The target is a bacterial DUF465 domain-containing protein: MESEIREKIIGELIASNFEYKRLHKEHGDLEEKITALDKQRHLSPEDERLRKELQKKKLSGKDMMEKMVSKQIAAR

The starting antibody Fv, numbered sequentially along each chain: VH: QVQLVQSGAELKKPGASVKLSCKASGYTVTYRFMSWVKQATGQGLEWIGEIVFSVGSAYYNEKFKGRATLTADKSTSTAYMELRSLRSEDSAVYFCARELSRETLDIWGTGTTVTVSS VL: DIQMTQSPSSLSASVGDRVTITCKASDHIDNWLAWYQQKPGQAPRLLISGASTLQTGVPSRFSGSGTGKDYTLTISSLQPEDFATYYCQQNIKSSLTFGGGTKVEIK

Predicted complex (target, then binder):
Amino acid sequence: MESEIREKIIGELIASNFEYKRLHKEHGDLEEKITALDKQRHLSPEDERLRKELQKKKLSGKDMMEKMVSKQIAAR
Amino acid sequence: QVQLVQSGAELKKPGASVKLSCKASGYTVTYRFMSWVKQATGQGLEWIGEIVFSVGSAYYNEKFKGRATLTADKSTSTAYMELRSLRSEDSAVYFCARELSRETLDIWGTGTTVTVSS
Amino acid sequence: DIQMTQSPSSLSASVGDRVTITCKASDHIDNWLAWYQQKPGQAPRLLISGASTLQTGVPSRFSGSGTGKDYTLTISSLQPEDFATYYCQQNIKSSLTFGGGTKVEIK
């Protein structure tokens, strides 16, 4: 019941909020890049730093999306 | 290896419905969109719509609203397109294609041929 | 919706020729444009995103350029395997539209 309301709100944000749709798609892109790095047996120091930055960016984007969803829930 | 496997060819009569499937493998579908694209024989490409796996929301080209229905099952990584009230003009190859950010279609299925004949 | 007009609709060229295909949008699309290649009996293949960004595995003889409403795909030295139909696609709007295609034939 609560998850159904949340999914409906996410669908509405994807449809009407350009920034939310961008963050949602970027999350998928970041997951794929991190997974590609995790498949390598040996990461260079540069790739280790890149992976860390990608993970931080992924978590930051997720936090922003959660805040947008929470705001929309509260406004109902 | 990323791939999209589409269901087999369909032969239908006018007025019938068809439901096509597109199974994704080699990546996590949750945050991804899947597009559906029509190509009639000897013709160009026409976008039907898209669906996001995370919440199952679908968004349509206005031309296909009311006749096309997109659904997705993230537990099986499968997207579906149903087209109702078929006409001879619906005879085409139908592709599914994965969307990245900026809505580029980077991975395409092999297509499903739908033939509508009386 | 944004209309995409490709030209020419078809062309013939020899191996080694420089080939240019143009795509014109009915409104500004700010480099939100992709190019696809489709060989007979196959699905389209993404060549270029963001008007000019070459995809991994695509030969460097392919390049894209343009701004605003006017975009160009260039094949610097045509190869036999480049016989195909090429499509542009705008993706600035949520409703994606494709150009009508350009069929490239080898003389």

Every structure and binding outcome here is a computed prediction, with no measurement behind it.

The first variant is heavy-chain Y31E/V55Y. Y31 lies against target H24 and H27, and V55 against target E7 and I10. Basically, the pair pushes predicted binding downward. No reliable pose emerges, so the cause is open: glutamate may be a poor substitute for a ring beside histidines, or tyrosine may crowd the valine's site.

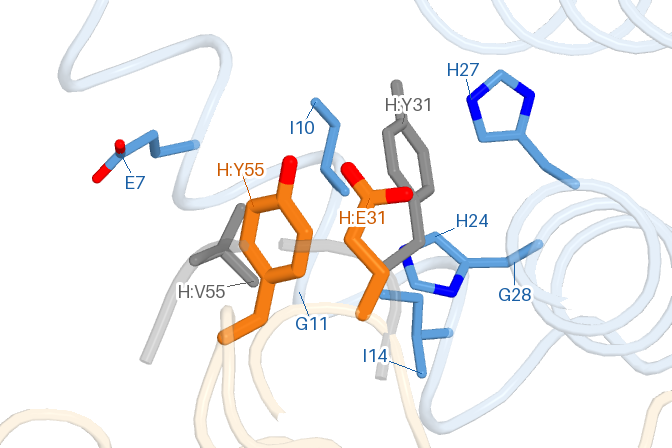
Heavy-chain Y31E/V55Y near target E7, I10, H24 and H27, with old side chains gray, new ones orange and target residues blue. In every panel, a dashed line is a polar contact in that particular model; the text follows the consensus of the predictions, so the two can differ.

Heavy-chain V55L/L100Y changes the same valine along with L100, which grazes target K25 and D29. Provided both edits are present, the binder's hold is expected to loosen sharply. The model cannot place this variant with confidence. Both side chains grow, so crowding is a plausible cause.

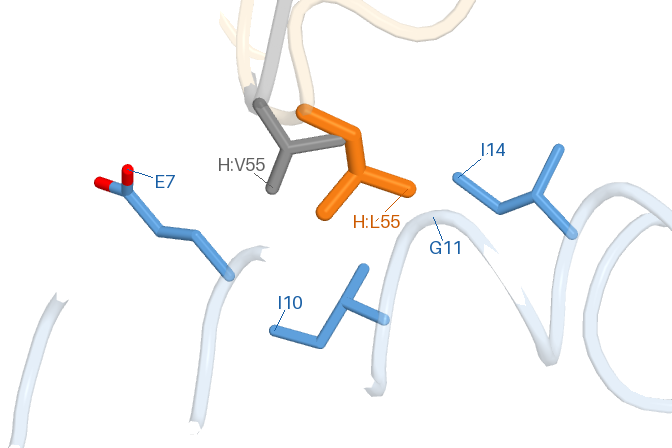
Heavy-chain V55L, overlaid on the parent pose, with target E7, I10, G11 and I14.

Heavy-chain Y31D/L100G replaces the ring beside target H24 and H27 and the leucine near target K25 and D29. On a quick pass, the pair seems to hurt predicted binding badly. The new contacts are uncertain. Aspartate gives up aromatic packing, while glycine may make the CDR-H3 loop too flexible.

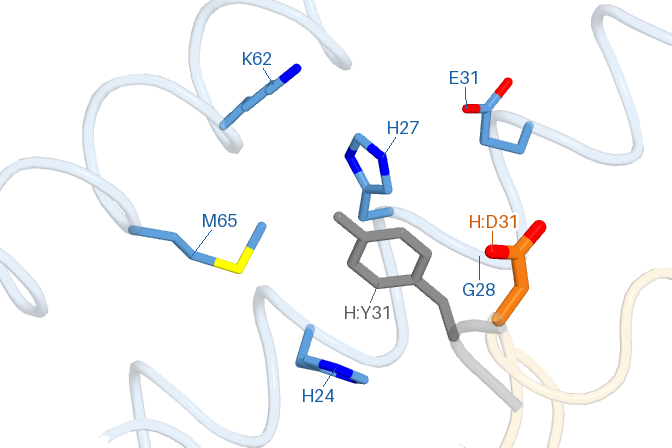
Heavy-chain Y31D with target H24, H27, G28 and E31.

Next, heavy-chain F33I/L100G/S101A comes with light-chain S95P. F33 rests against target I14, K21 and K25, L100 skims target K25 and D29, and S101 touches that lysine and hydrogen-bonds to that aspartate. S95 has no lasting contact. Predicted binding after these edits is far worse than that of the parent sequence. Without a dependable pose, the lost ring and altered loop shapes are only suspects.

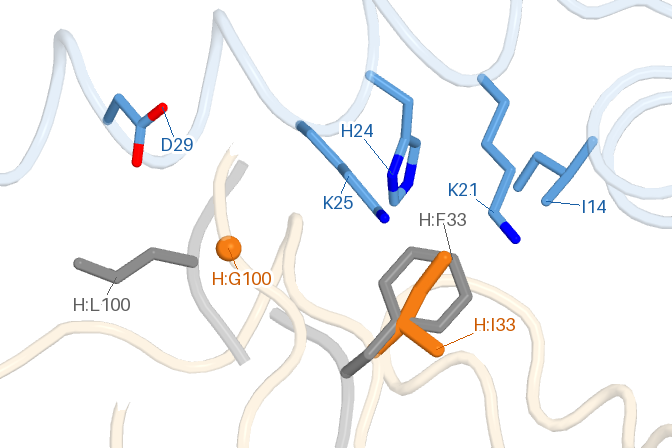
Heavy-chain F33I/L100G with target I14, K21, K25 and D29.

Heavy-chain S54R/S101D replaces serines that hydrogen-bond to target H24 and D29, respectively. Assessed computationally, the variant performs about like the parent sequence, which stays in place. R54 hydrogen-bonds to target Y20 and H24 but approaches target R6, while D101 sits close to target D29. Repulsion between like charges may cancel the benefit of the added contact.

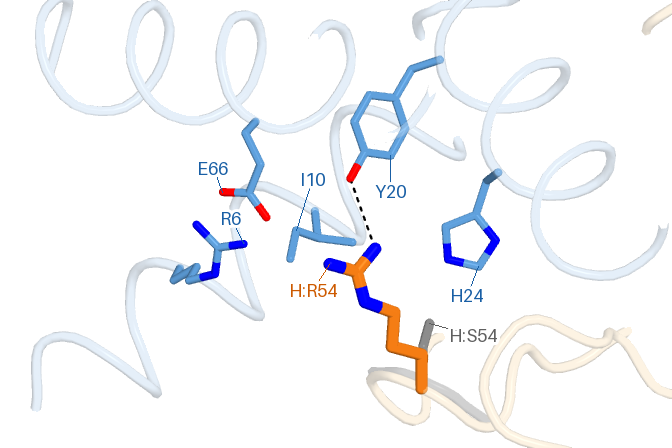
Heavy-chain S54R with target R6, Y20 and H24.

Heavy-chain F33Y/E50S/Y59F/E99Q alters the ring against target I14, K21 and K25, plus the salt bridges from E50 and E99 to those lysines. Y59 contacts target I14, A15 and the G11 backbone. Basically, the set pushes predicted binding steeply downward. No trustworthy pose results. Neutralizing two lysine partners is a likely cost, though no edit is isolated.

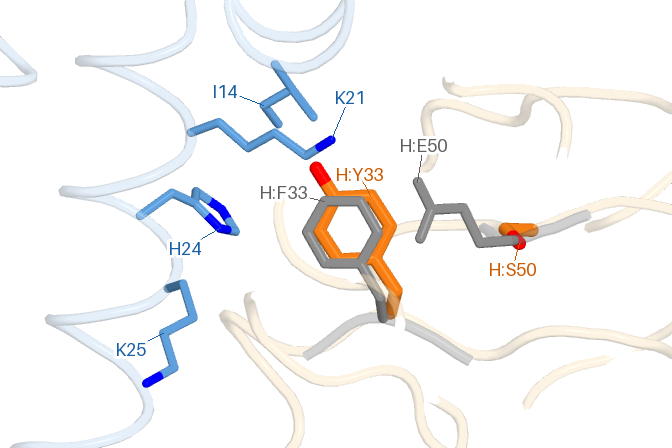
Heavy-chain F33Y/E50S with target I14, K21, H24 and K25.

Heavy-chain F33Y/S101N adds a hydroxyl to that same ring and replaces the serine bonded to target D29. With these edits present, the modelled hold loosens greatly, and the pose is unresolved. The space beside target I14 and the lysines may not accommodate a hydroxyl, although the asparagine could also be responsible.

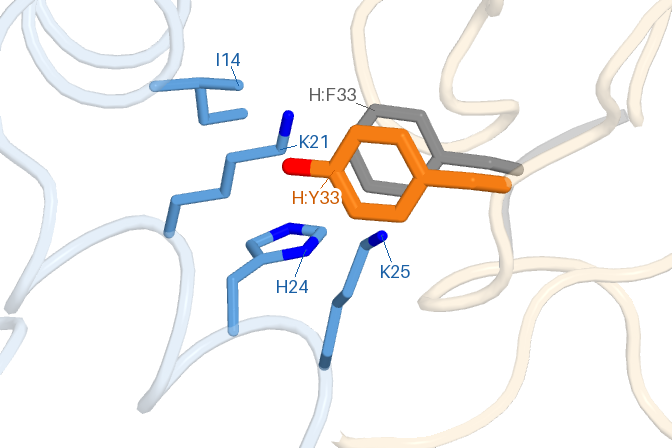
Heavy-chain F33Y with target I14, K21, H24 and K25.

Heavy-chain Y31S/S54G shrinks two neighbors of target H24, one that packs against it and one that hydrogen-bonds to it. At a glance, the pair seems to hurt predicted binding. S31 only brushes target H24 and G28, and G54 keeps no steady contact. Heavy-chain V55 and S57 gain contacts around target G11, apparently too little to replace the ring and hydrogen bond.

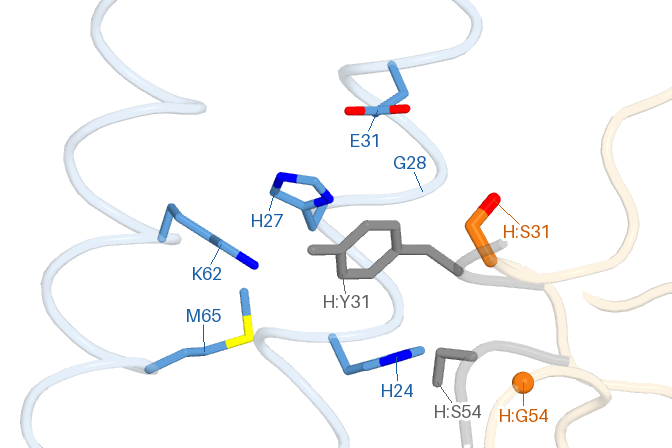
Heavy-chain Y31S/S54G with target H24, H27 and G28.

Heavy-chain R98Y/E103Q changes two charged residues: R98 forms a salt bridge with target E32, and E103 with target K21 and K25. Computed binding afterward is far worse than that of the parent sequence. The geometry is uncertain, but neither neutral replacement can form a salt bridge, which suggests that charge pairing matters here.

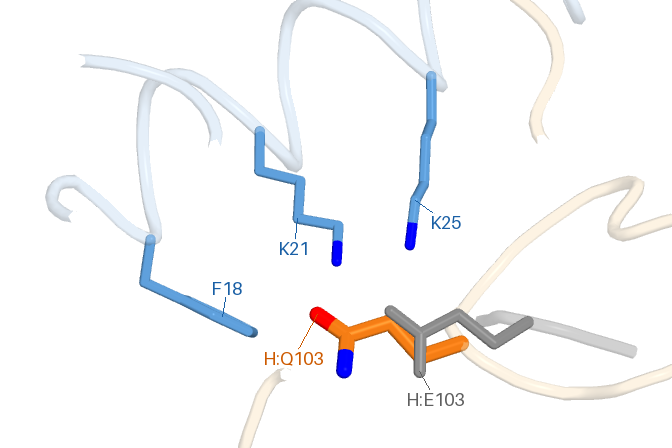
Heavy-chain E103Q with target F18, K21 and K25.

The next variant is heavy-chain Y31N/R32K/V52M/Y59E. Y31 meets target H24 and H27, while R32 pairs with target D29 and E32 and bonds to the G28 backbone. V52 grazes target I14 and H24, and Y59 contacts target G11, I14 and A15. Once assessed, the variant is predicted to underperform the parent sequence by a wide margin. It has no reliable pose, and losing two rings and arginine's branched hydrogen-bonding group could all contribute.

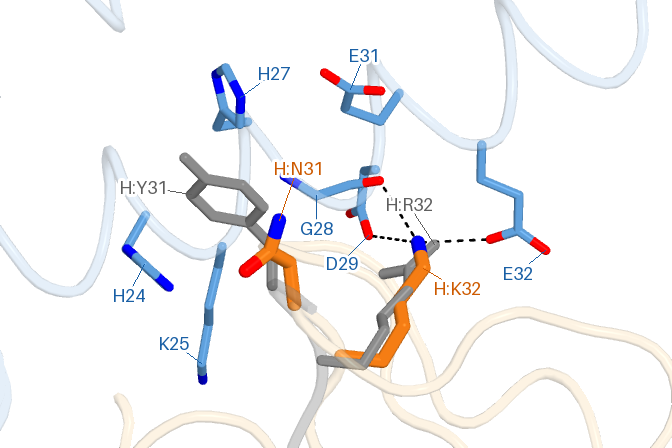
Heavy-chain Y31N/R32K with target H24, H27, G28, D29 and E32.

Heavy-chain S101T is paired with light-chain N91D. S101 touches target K25 and hydrogen-bonds to D29, while N91 has no stable contact. Basically, the pair pushes predicted binding upward, and this becomes the parent sequence. T101 bonds to target D29 through a backbone hydrogen bond, D91 still lacks a steady partner, and heavy-chain V52 settles against target I14. These small shifts do not clearly explain the gain.

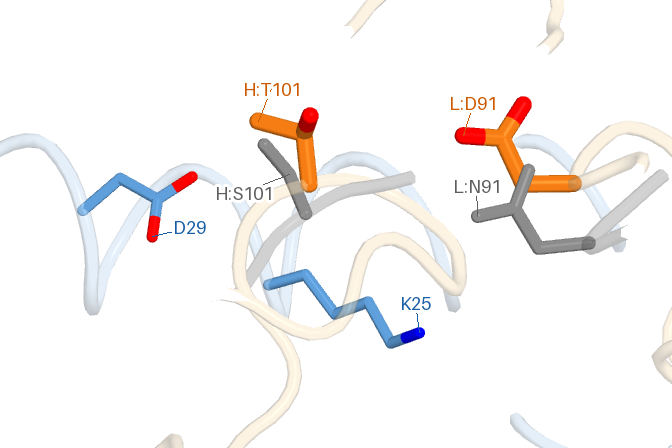
Heavy-chain S101T and light-chain N91D with target K25 and D29.

Heavy-chain R32D comes with light-chain S94Y. R32 bridges to target D29 and E32, and S94 just reaches target K21. Provided both edits are present, the hold is predicted to loosen severely. No pose is dependable, but placing a negative charge beside two target acids is the likeliest cause, and it could mask any effect of the tyrosine.

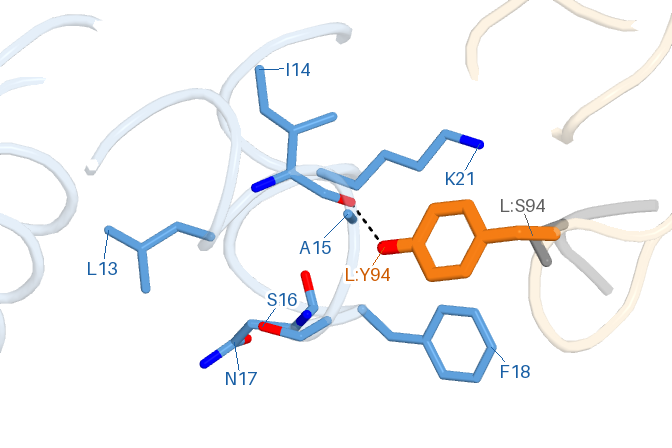
Light-chain S94Y with target I14, A15, F18 and K21.

Heavy-chain Y59F accompanies light-chain S94Q. Y59 covers target I14 and A15 and hydrogen-bonds to the G11 backbone, while S94 skims target K21. On a quick pass, the pair seems about neutral for predicted binding and is not kept. F59 retains the packing without the hydrogen bond, suggesting that bond is dispensable, and Q94 still only grazes target K21.

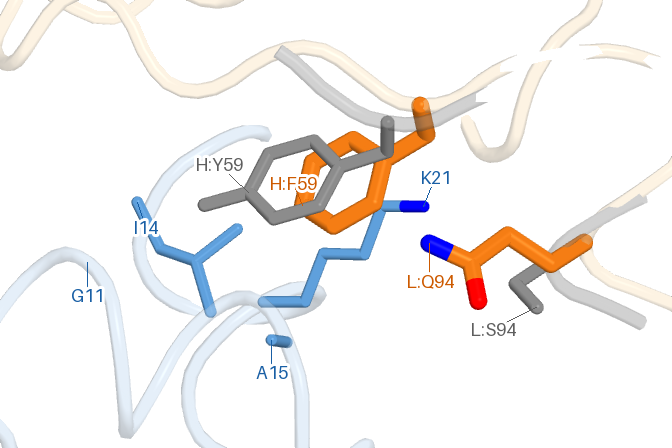
Heavy-chain Y59F and light-chain S94Q with target G11, I14, A15 and K21.

Heavy-chain S57Y/Y59I is combined with light-chain W32Y/S94Y. S57 brushes target G11, Y59 contacts target G11, I14 and A15, W32 has no steady partner, and S94 skims target K21. Predicted binding after these edits is better than that of the parent sequence, so all four carry forward. Y57 now covers target G11 and A15, while I59 merely grazes target K21. Light-chain Y94 lies against target A15, F18 and K21 and hydrogen-bonds to the I14 backbone, whereas Y32 remains unengaged. Y57 and Y94 probably more than replace the lost ring, since small helix residues leave room for aromatics to approach, but no edit earns the credit alone.

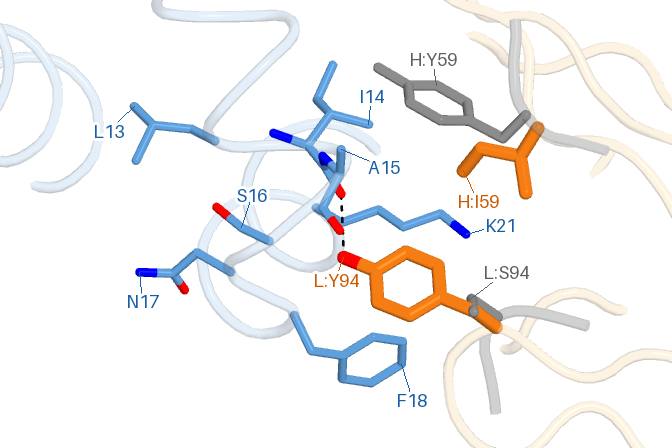
Light-chain S94Y and heavy-chain Y59I with target I14, A15, F18 and K21.

Heavy-chain T30F/T101A changes two lightly engaged threonines, T30 near target H24 and T101 near target R22, K25, E26 and D29. Assessed in the model, the variant outperforms the parent sequence and replaces it. A101 fits against target K25 and E26 and keeps the backbone bond with D29, while F30 only brushes target H24. Heavy-chain Y31 gains contact with target E31, and heavy-chain E103 loses its bridge to target K21. The smaller alanine may let the loop sit closer, though F30 could also contribute.

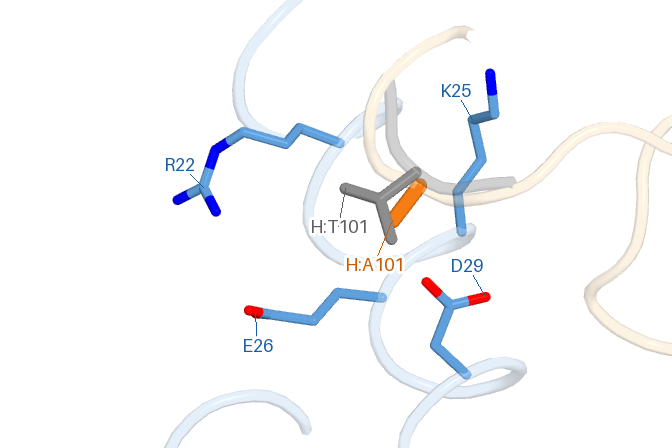
Heavy-chain T101A with target R22, K25, E26 and D29.

Next comes heavy-chain Y31S/V52L/Y57W/L100F. Y31 now touches target H24, H27 and E31 and hydrogen-bonds to K62, and Y57 covers target G11 and A15. V52 grazes target I14 and H24, and L100 target K25 and D29. Basically, the set pushes predicted binding far downward. The pose is unresolved, and losing a well-connected ring while enlarging three side chains may spoil the fit.

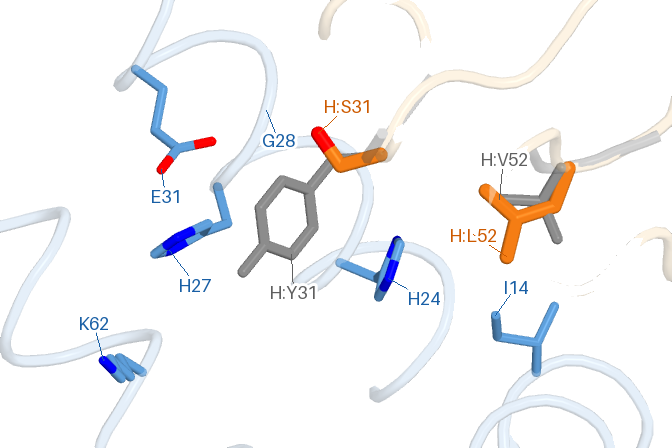
Heavy-chain Y31S/V52L with target I14, H24, H27, E31 and K62.

Heavy-chain Y31L/E50K/Y57D/R98W replaces those same two tyrosines, along with E50 and R98, the salt-bridge partners of target K21 and E32. With these edits present, the expected hold loosens drastically. No convincing pose appears. A lysine facing target K21 would probably be repelled, adding to the loss of packing and charge pairs.

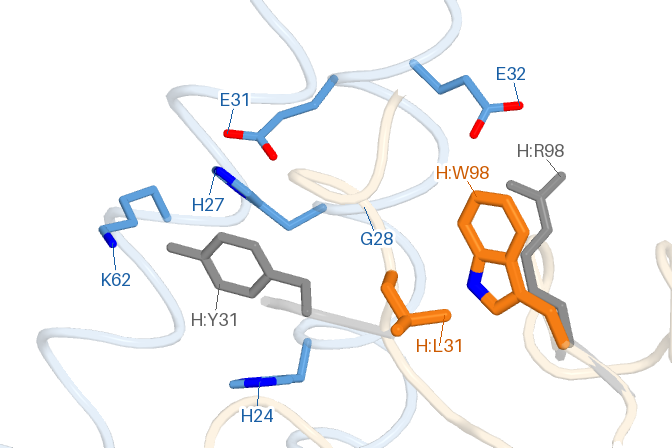
Heavy-chain Y31L/R98W, overlaid on the parent pose, with target H24, H27, E31, E32 and K62.

Heavy-chain Y31H/V55I changes the tyrosine contacting target H24, H27, E31 and K62, and the valine against target E7 and I10. At a glance, the pair seems to hurt predicted binding greatly. H31 keeps both histidine contacts and adds a backbone hydrogen bond with target H24, but loses target E31 and K62. I55 keeps the valine's partners, and heavy-chain L100 gains packing against target D29. Histidine's shorter reach may matter, though the contacts do not fully explain so large a drop.

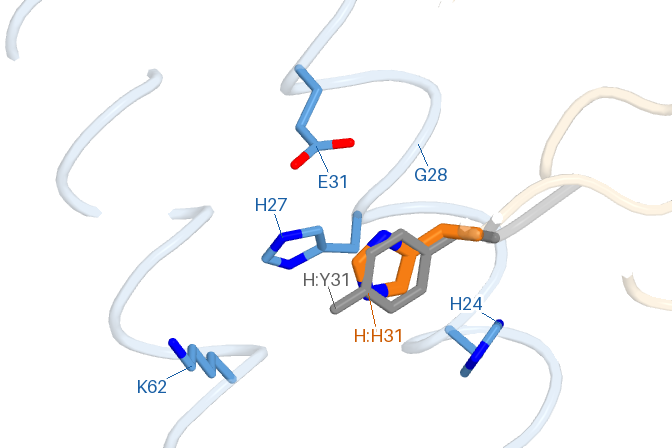
Heavy-chain Y31H with target H24, H27, E31 and K62.

The best design overall carries heavy-chain T30F/S57Y/Y59I/S101A and light-chain W32Y/N91D/S94Y. It is predicted to bind far better than the start, and its interface is modelled with confidence.

Its sequence is: VH: QVQLVQSGAELKKPGASVKLSCKASGYTVFYRFMSWVKQATGQGLEWIGEIVFSVGYAIYNEKFKGRATLTADKSTSTAYMELRSLRSEDSAVYFCARELARETLDIWGTGTTVTVSS VL: DIQMTQSPSSLSASVGDRVTITCKASDHIDNYLAWYQQKPGQAPRLLISGASTLQTGVPSRFSGSGTGKDYTLTISSLQPEDFATYYCQQDIKYSLTFGGGTKVEIK

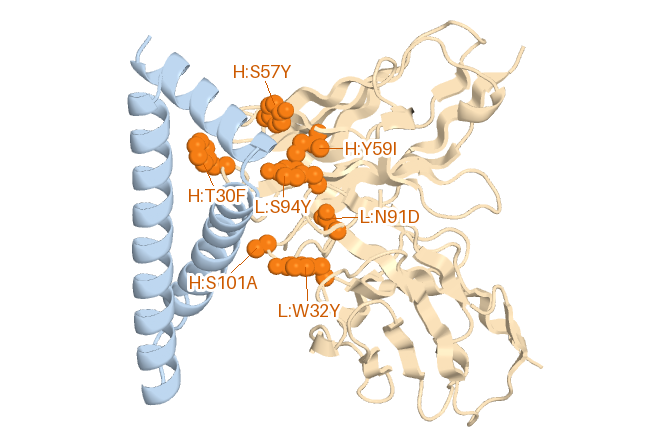
The whole final complex, with the target pale blue, the binder pale orange and side chains that differ from the start as orange spheres.

The predictions favor a binder that matches the charges along the target's helices. That means acids at heavy-chain 50, 99 and 103 facing target K21 and K25, and arginines at heavy-chain 32 and 98 facing target D29 and E32. Heavy-chain framework K74 also pairs with target E7.

They also favor well-placed rings: heavy-chain Y31 by target H24, H27, E31 and K62, heavy-chain F33 by target I14 and the lysines, heavy-chain Y57 over target G11 and A15, and light-chain Y94 against target I14, A15, F18 and K21. Compact residues suit other sites, with heavy-chain S54 bonding to target H24, V55 meeting target E7 and I10, and A101 fitting against target K25 and E26.

The predictions disfavor neutralizing or reversing the paired charges and replacing heavy-chain Y31, F33, V55 or L100, even with similar residues. Because every variant combines edits, these preferences are inferences from recurring patterns.